A tyrosine flanked by a proline and a cysteine stands out in one loop of our target, an FeS assembly SUF system protein from Anaerolineaceae. Its aromatic ring offers a binder a broad surface to lean against.

Here is the target, possibly a single domain of the protein: MTEPTYELKWKAHVSHPEIAQKLKEAFRQVKDPEIGSDIIQLGLVRDVEISETEAIVTMILTTPYCPYGPAMLESARRIAEREIGKKATVIYGSDVWDQSMMEDPSAFNWGLF

And here is our starting nanobody: QVQLQESGGGLVQPGGSLRLSCAASGRTFRIELASWFRQAPGKEREFVAVARFSGANEFYADSVQGRFTVSRDDAKNTVYLQMNSLKPEDTAVYYCAILVRFSDGQPQWYWGQGTQVTVSA

Computed backbone of the complex, before any changes:
Amino acid sequence: MTEPTYELKWKAHVSHPEIAQKLKEAFRQVKDPEIGSDIIQLGLVRDVEISETEAIVTMILTTPYCPYGPAMLESARRIAEREIGKKATVIYGSDVWDQSMMEDPSAFNWGLF
Amino acid sequence: QVQLQESGGGLVQPGGSLRLSCAASGRTFRIELASWFRQAPGKEREFVAVARFSGANEFYADSVQGRFTVSRDDAKNTVYLQMNSLKPEDTAVYYCAILVRFSDGQPQWYWGQGTQVTVSA
Repeated sequence: MTEPTYELKWKAHVSHPEIAQKLKEAFRQVKDPEIGSDIIQLGLVRDVEISETEAIVTMILTTPYCPYGPAMLESARRIAEREIGKKATVIYGSDVWDQSMMEDPSAFNWGLF
Repeated sequence: QVQLQESGGGLVQPGGSLRLSCAASGRTFRIELASWFRQAPGKEREFVAVARFSGANEFYADSVQGRFTVSRDDAKNTVYLQMNSLKPEDTAVYYCAILVRFSDGQPQWYWGQGTQVTVSA
């Protein structure tokens, strides 16, 4: 019997599945400089919605107080705009980050040492 | 909810100065961090500066280091970008982003809609 697997799905995974997969891999270029993991590994991209005129990326940070946060958000916006080919906007999500949002929650522990 | 309004942009000669303002209004809050970005015609939006106001933690893009300074006025809920020794290459729409802390909630980032700065002879 296999363990249930939970995976965060964006609206774009339903509406534009090939673009969503490319975008997910492209987002790995954006790293949190204090942790060393990328924004996908950390589970920071909470949703992507692609409409006829624009893309909206919902993103959080491991802490809203990170001084590098605005640069990470802007990097995500640029990558979304490039990969989707539409004007992209990043909005800050309402989720509070915790370790369970990571792709591999055990990977976070090595960053604390 | 918080709304941001940038102002202070305009036309200036090379070597001149401008001070951009980013005024925050809404419910009671405290500004914790401020960041500025800019987008020149035909280019991607780029990072300009970030400052954490609870310490002396500031970072500037190499192209503006020594010429630009981020500051705030807590009484006015306003952050500033002082731009000195302006060059034609500084021509862009400037955007602010502000992290605010609410007394009863989690901190949130808010972005402004931009103000135009044009540096030309």

Numbering runs sequentially along each chain, without an antibody scheme. All the structures and binding effects we discuss are computed, and none has been tested in the lab. Every swap is in the nanobody, and each step is compared with the working design, the best so far. We begin with a design that the modeling cannot place reliably on the target.

## Step 1: Positions 59, 99 and 107

We change phenylalanine 59 to aspartate in CDR2, with leucine 99 to glutamine and proline 107 to isoleucine in CDR3. None has a known contact. The variant scores below the starting design and is still unplaced, so contacts cannot tell us why.

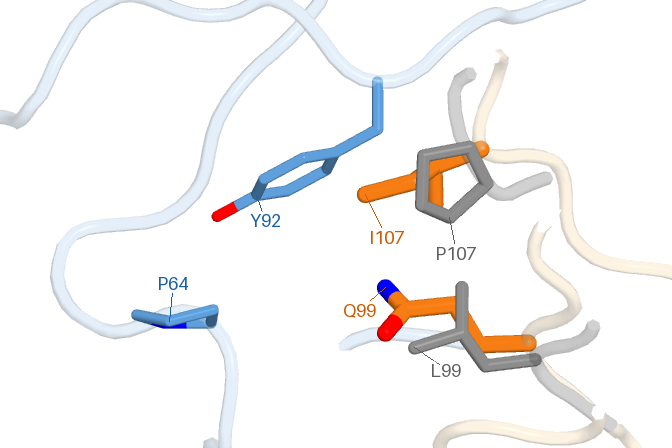
Proline 107 to isoleucine and leucine 99 to glutamine near target Pro64 and Tyr92, with the old binder laid onto the new pose, old side chains gray, new ones orange and target residues blue. Only one of the repeated predictions is pictured each time, with dashes for its possible hydrogen bonds; the text goes by what most predictions agree on, which may be fewer bonds.

## Step 2: Positions 50, 99 and 101

Next come valine 50 to tyrosine in CDR2, and leucine 99 to isoleucine and arginine 101 to tyrosine in CDR3, again with no known partners. This comes out behind in the prediction. Tyrosines are common at antibody interfaces, but this combination yields no dependable binding mode.

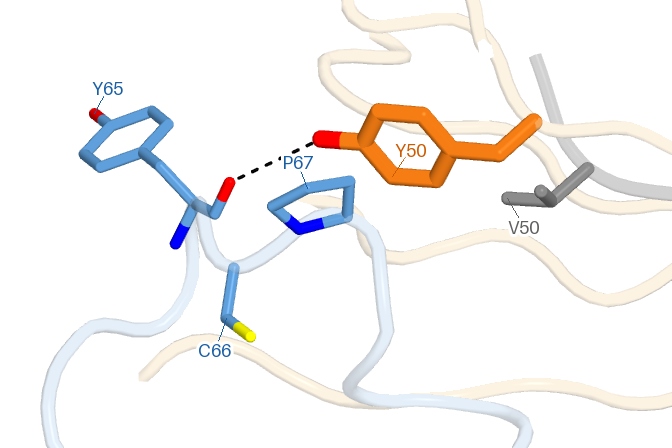
Valine 50 to tyrosine, with target Tyr65, Cys66 and Pro67.

## Step 3: Positions 33, 35 and 101

Now we try leucine 33 to threonine and serine 35 to asparagine in CDR1, plus arginine 101 to aspartate. Their original contacts are unknown. The set is predicted to weaken binding, and with the placement still uncertain, the cause stays open.

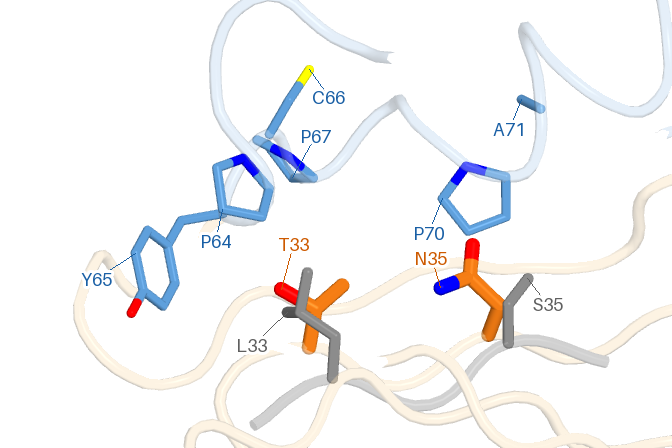
Leucine 33 to threonine and serine 35 to asparagine, with target Pro64 through Pro67, Pro70 and Ala71.

## Step 4: Positions 32, 33 and 55

Still on the unplaced starting design, we change glutamate 32 to phenylalanine and leucine 33 to methionine in CDR1, and glycine 55 to glutamate in CDR2. The result is predicted to bind far more tightly and becomes the working design, with all three swaps.

We now have a pose. The nanobody's Phe32 and Met33 both rest against target Tyr65, while its Glu55 makes no lasting contact. An aromatic ring and a flexible, nonpolar chain plausibly suit that tyrosine, though we cannot credit any single swap.

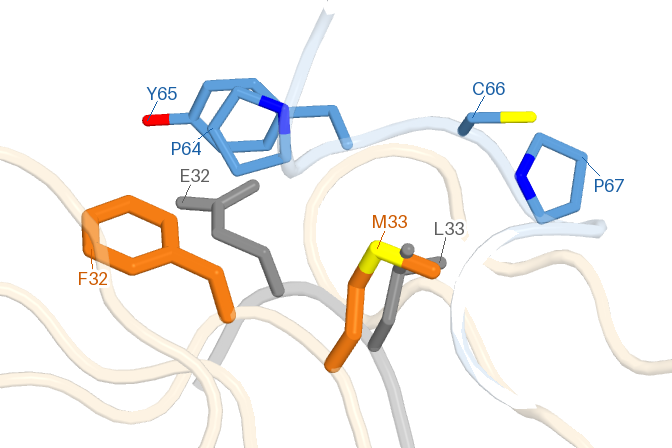
Leucine 33 to methionine and glutamate 32 to phenylalanine, with target Pro64 through Pro67.

## Step 5: Position 57

We swap asparagine 57 to aspartate, at a CDR2 position with no consistent target contact. It scores above the working design, so we carry it forward.

Asp57 finds no partner either. Elsewhere, the nanobody's Phe59 gains contact with target Pro67, and its Gln108 eases away from target Tyr92. The benefit may be indirect, through a shift in CDR2.

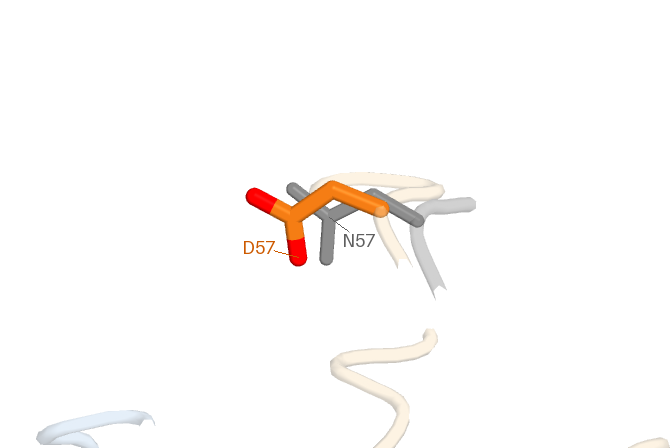
Asparagine 57 to aspartate, with no target residue close enough to draw.

## Step 6: Position 56

Next door we try alanine 56 to glycine, where the alanine has no stable hold on the target. The swap is predicted to be neutral, and the working design stays. Glycine makes no lasting contact either, so the missing methyl group probably matters little.

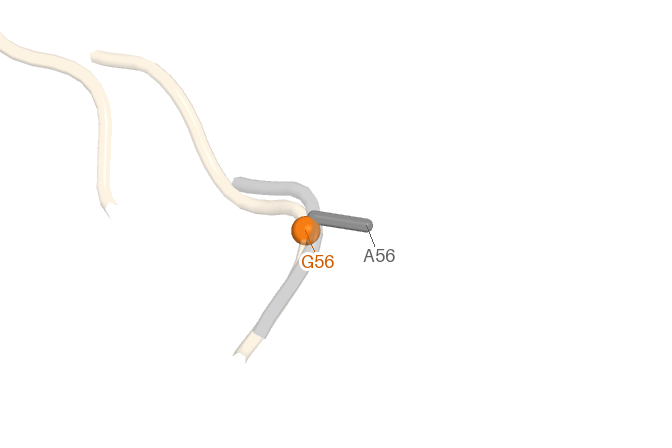
Alanine 56 to glycine, with no target residue in drawing range.

## Step 7: Positions 52, 99 and 107

Here we combine arginine 52 to leucine in CDR2, leucine 99 to isoleucine and proline 107 to leucine. The arginine lies against target Pro67, and the other two cover target Pro64 and Tyr65. The variant comes out far behind in the prediction and loses its defined pose. All the new side chains are nonpolar, which suggests that greasiness alone cannot satisfy this loop.

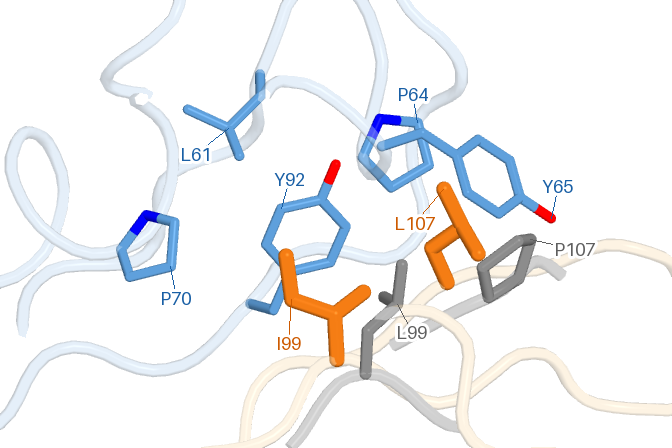
Proline 107 to leucine and leucine 99 to isoleucine, laid onto the earlier pose, with target Leu61, Pro64, Tyr65, Pro70 and Tyr92.

## Step 8: Positions 33, 35 and 99

We take methionine 33 to proline, serine 35 to valine and leucine 99 to phenylalanine. On the target, the methionine touches Tyr65, the serine Pro70, and the leucine Pro64 and Tyr65. Together the swaps are predicted to be strongly deleterious, and no reliable pose remains. Proline may distort CDR1, or the larger side chains may crowd the target loop.

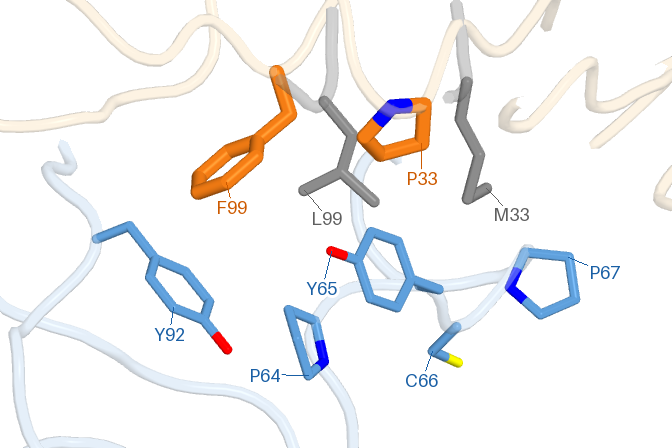
Methionine 33 to proline and leucine 99 to phenylalanine, with target Pro64 through Pro67 and Tyr92.

## Step 9: Position 105

In CDR3 we change glycine 105 to glutamate, where the glycine has no regular partner. The variant scores about level with the working design, and we leave it aside. The glutamate stays free of the target. The nanobody's Gln108 settles back against target Tyr92, apparently to little effect.

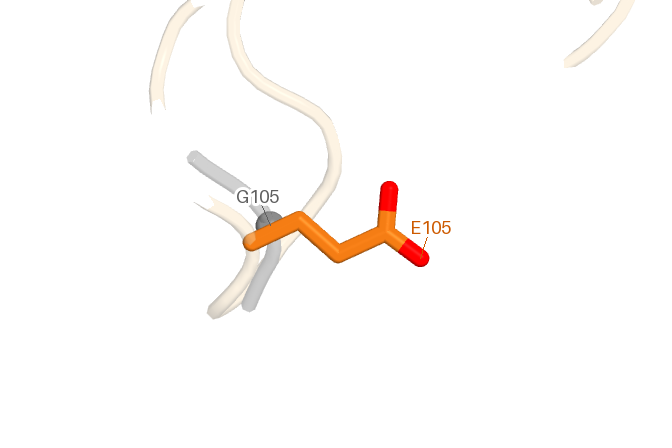
Glycine 105 to glutamate, with no target residue near enough to show.

## Step 10: Positions 33, 101 and 108

The swaps are methionine 33 to phenylalanine, arginine 101 to glutamate and glutamine 108 to histidine. The methionine leans on target Tyr65, the arginine just grazes it, and the glutamine brushes target Tyr92. This design is predicted to bind much more weakly, and its placement becomes uncertain. A rigid ring may fit poorly at 33, but the charge reversal at 101 is another suspect.

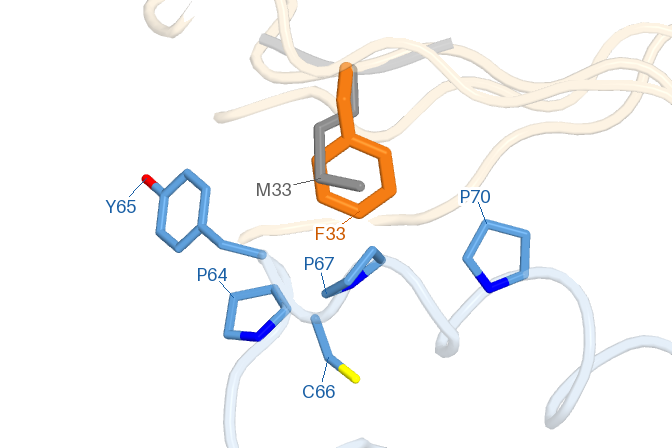
Methionine 33 to phenylalanine, laid onto the earlier pose, with target Pro64 through Pro67 and Pro70.

## Step 11: Positions 35, 52 and 107

Now it is serine 35 to arginine, arginine 52 to glutamine and proline 107 to isoleucine. On the target, the serine meets Pro70, the arginine Pro67, and the proline Pro64 and Tyr65. The variant scores far below the working design, with no trustworthy pose. There may be too little room for arginine at 35, although the other swaps could contribute.

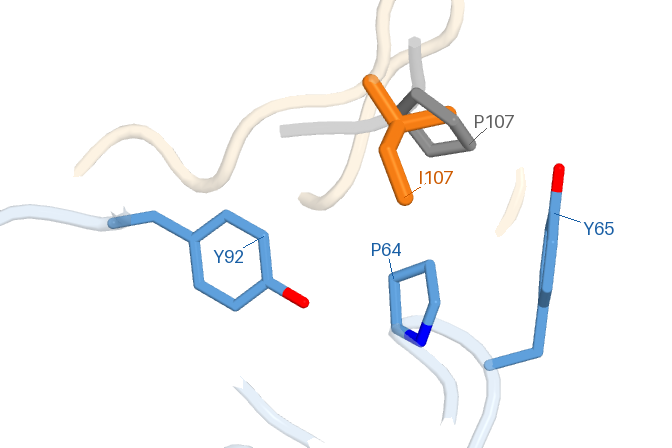
Proline 107 to isoleucine, laid onto the earlier pose, with target Pro64, Tyr65 and Tyr92.

## Step 12: Positions 50, 52 and 59

Within CDR2 we change valine 50 to proline, arginine 52 to histidine and phenylalanine 59 to leucine. The valine skims target Pro67 and Pro70, while the other two press against Pro67. This is predicted to weaken binding sharply, and the pose is lost. Aromatic rings pair well with proline, so giving up the nanobody's Phe59 may hurt, as may disturbing the backbone at 50.

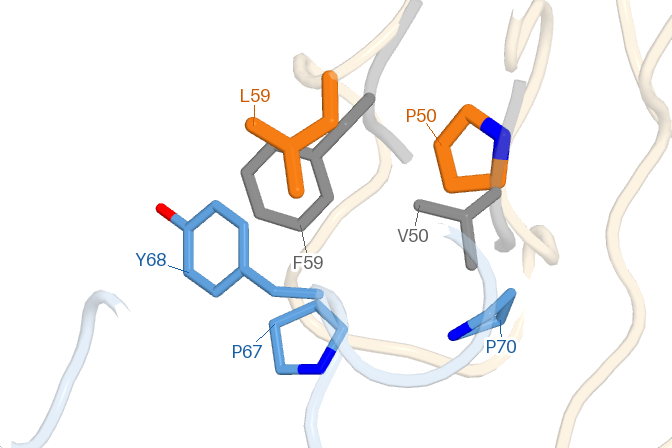
Phenylalanine 59 to leucine and valine 50 to proline, laid onto the earlier pose, with target Pro67, Tyr68 and Pro70.

## Step 13: Position 109

We make one CDR3 swap, tryptophan 109 to leucine. The tryptophan hydrogen-bonds to the backbone of target Pro64 and nestles against target Pro70, Leu73 and Tyr92. Leucine comes out far behind in the prediction, leaving the nanobody without a settled position.

This time the loss belongs to one swap. Leucine has neither the broad indole ring nor its NH donor, so the likely cost is both the packing and the hydrogen bond.

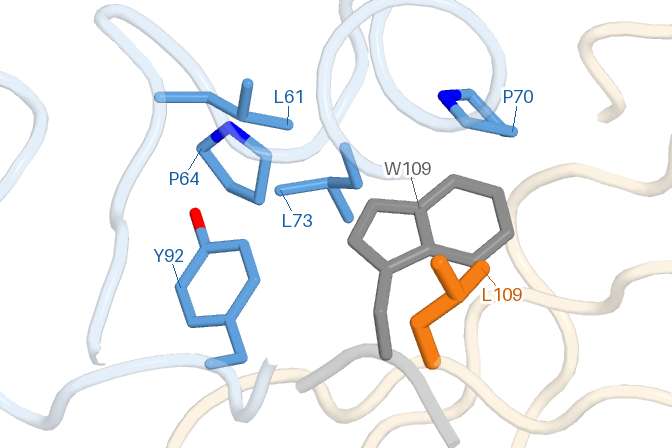
Tryptophan 109 to leucine, with target Leu61, Pro64, Pro70, Leu73 and Tyr92.

## Step 14: Positions 33, 107 and 108

We try methionine 33 to valine, proline 107 to arginine and glutamine 108 to glutamate. The methionine contacts target Tyr65, the proline contacts Pro64 and Tyr65, and the glutamine lightly touches Tyr92. Predicted binding is far weaker, and the pose is no longer clear. Valine may fall short of Tyr65, and the new charges may sit badly on this largely nonpolar patch.

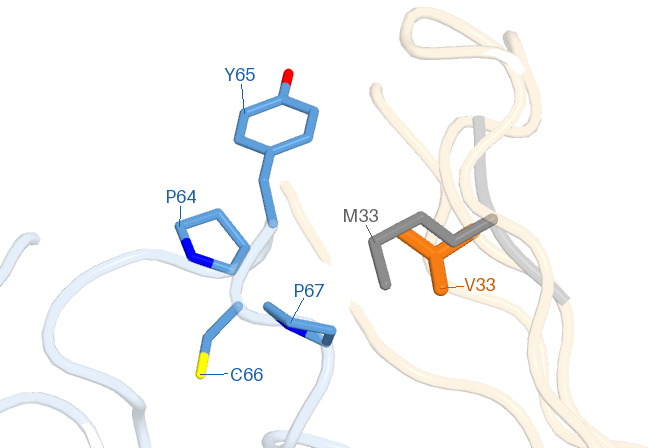
Methionine 33 to valine, laid onto the earlier pose, with target Pro64 through Pro67.

## Step 15: Positions 35, 99 and 101

Here we have serine 35 to isoleucine, leucine 99 to threonine and arginine 101 to leucine. The serine adjoins target Pro70, the leucine covers Pro64 and Tyr65, and the arginine only skims Tyr65. The combination is predicted to be highly deleterious and cannot be placed with confidence. Extra bulk at 35 and lost nonpolar surface at 99 are both plausible causes.

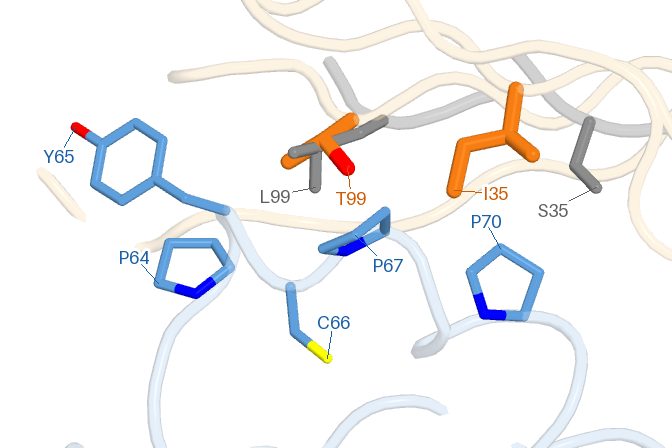
Leucine 99 to threonine and serine 35 to isoleucine, with target Pro64 through Pro67 and Pro70.

## Step 16: Position 52

We change only arginine 52 to phenylalanine, where the arginine lies along target Pro67. It scores far below the working design, and the pose dissolves. Leucine, glutamine and histidine here also appeared in much poorer designs, though alongside other swaps. Arginine's reach, flexibility or charge may be what all of them lack.

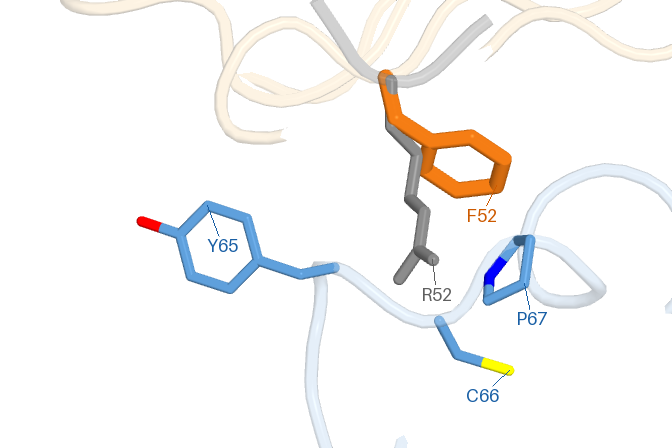
Arginine 52 to phenylalanine, laid onto the earlier pose, with target Tyr65, Cys66 and Pro67.

## Step 17: Position 107

We take proline 107 to leucine by itself, starting from a proline that rests on target Pro64 and Tyr65. The swap is predicted to weaken binding, so the working design stands.

Leucine touches the same residues, but its neighbors shift. The nanobody's Met33 reaches target Pro70, and its Arg52 and Gln108 hydrogen-bond to the backbones of target Tyr65 and Tyr92, respectively. Meanwhile its Leu99 loses target Pro64, its Gln106 loses target Val96, and its Trp109 loses the hydrogen bond to Pro64. Proline probably holds CDR3 in a shape that the new contacts cannot make up for.

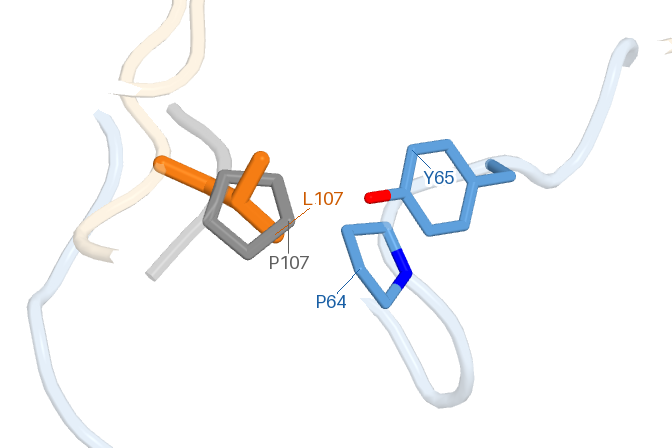
Proline 107 to leucine, with target Pro64 and Tyr65.

## What the target asks for

The best design is the one from step 5, with glutamate 32 to phenylalanine, leucine 33 to methionine, glycine 55 to glutamate and asparagine 57 to aspartate. It is predicted to bind far more tightly than the start, and confidence in its interface is moderate.

Its sequence is: QVQLQESGGGLVQPGGSLRLSCAASGRTFRIFMASWFRQAPGKEREFVAVARFSEADEFYADSVQGRFTVSRDDAKNTVYLQMNSLKPEDTAVYYCAILVRFSDGQPQWYWGQGTQVTVSA

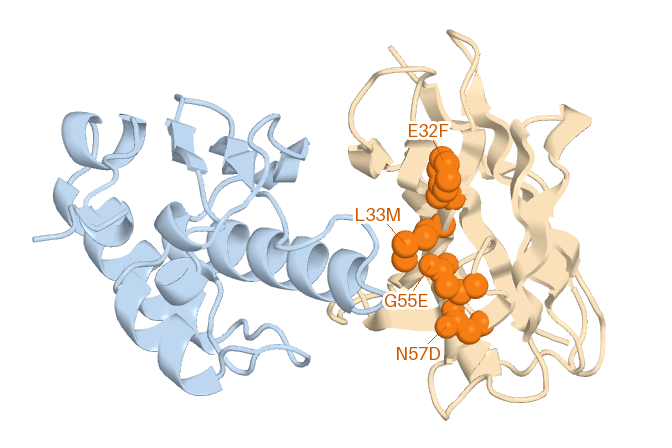
The final complex, with the target pale blue, the nanobody pale orange and the side chains that differ from the start as orange spheres.

The predictions favor a close, mostly nonpolar fit around the target loop from Pro64 to Pro67. On the nanobody, that means aromatic Phe32 and flexible Met33 against Tyr65, Leu99 and Pro107 over Pro64 and Tyr65, and Arg52 and Phe59 against Pro67. Small Ser35 sits beside target Pro70, and Trp109 supplies both a broad ring and a hydrogen bond to the target backbone. Single swaps support Trp109, Arg52 and Pro107 most directly, along with Asp57 outside the contact area.

The nanobody's framework also contributes, though no step probes it. Its Phe37 lies against target Pro70, Ala71 and Glu74. Its Glu44 and Arg45 form salt bridges with target Arg78 and Glu74, respectively, although Arg45 also comes near the like-charged target Arg77.

Nanobody positions 56 and 105 tolerate the swaps we try. The predictions argue against shrinking Trp109, putting a ring in place of Arg52 or giving up Pro107, and, less directly, against adding bulk at 35 or reshaping the side chains that surround the target's Tyr65.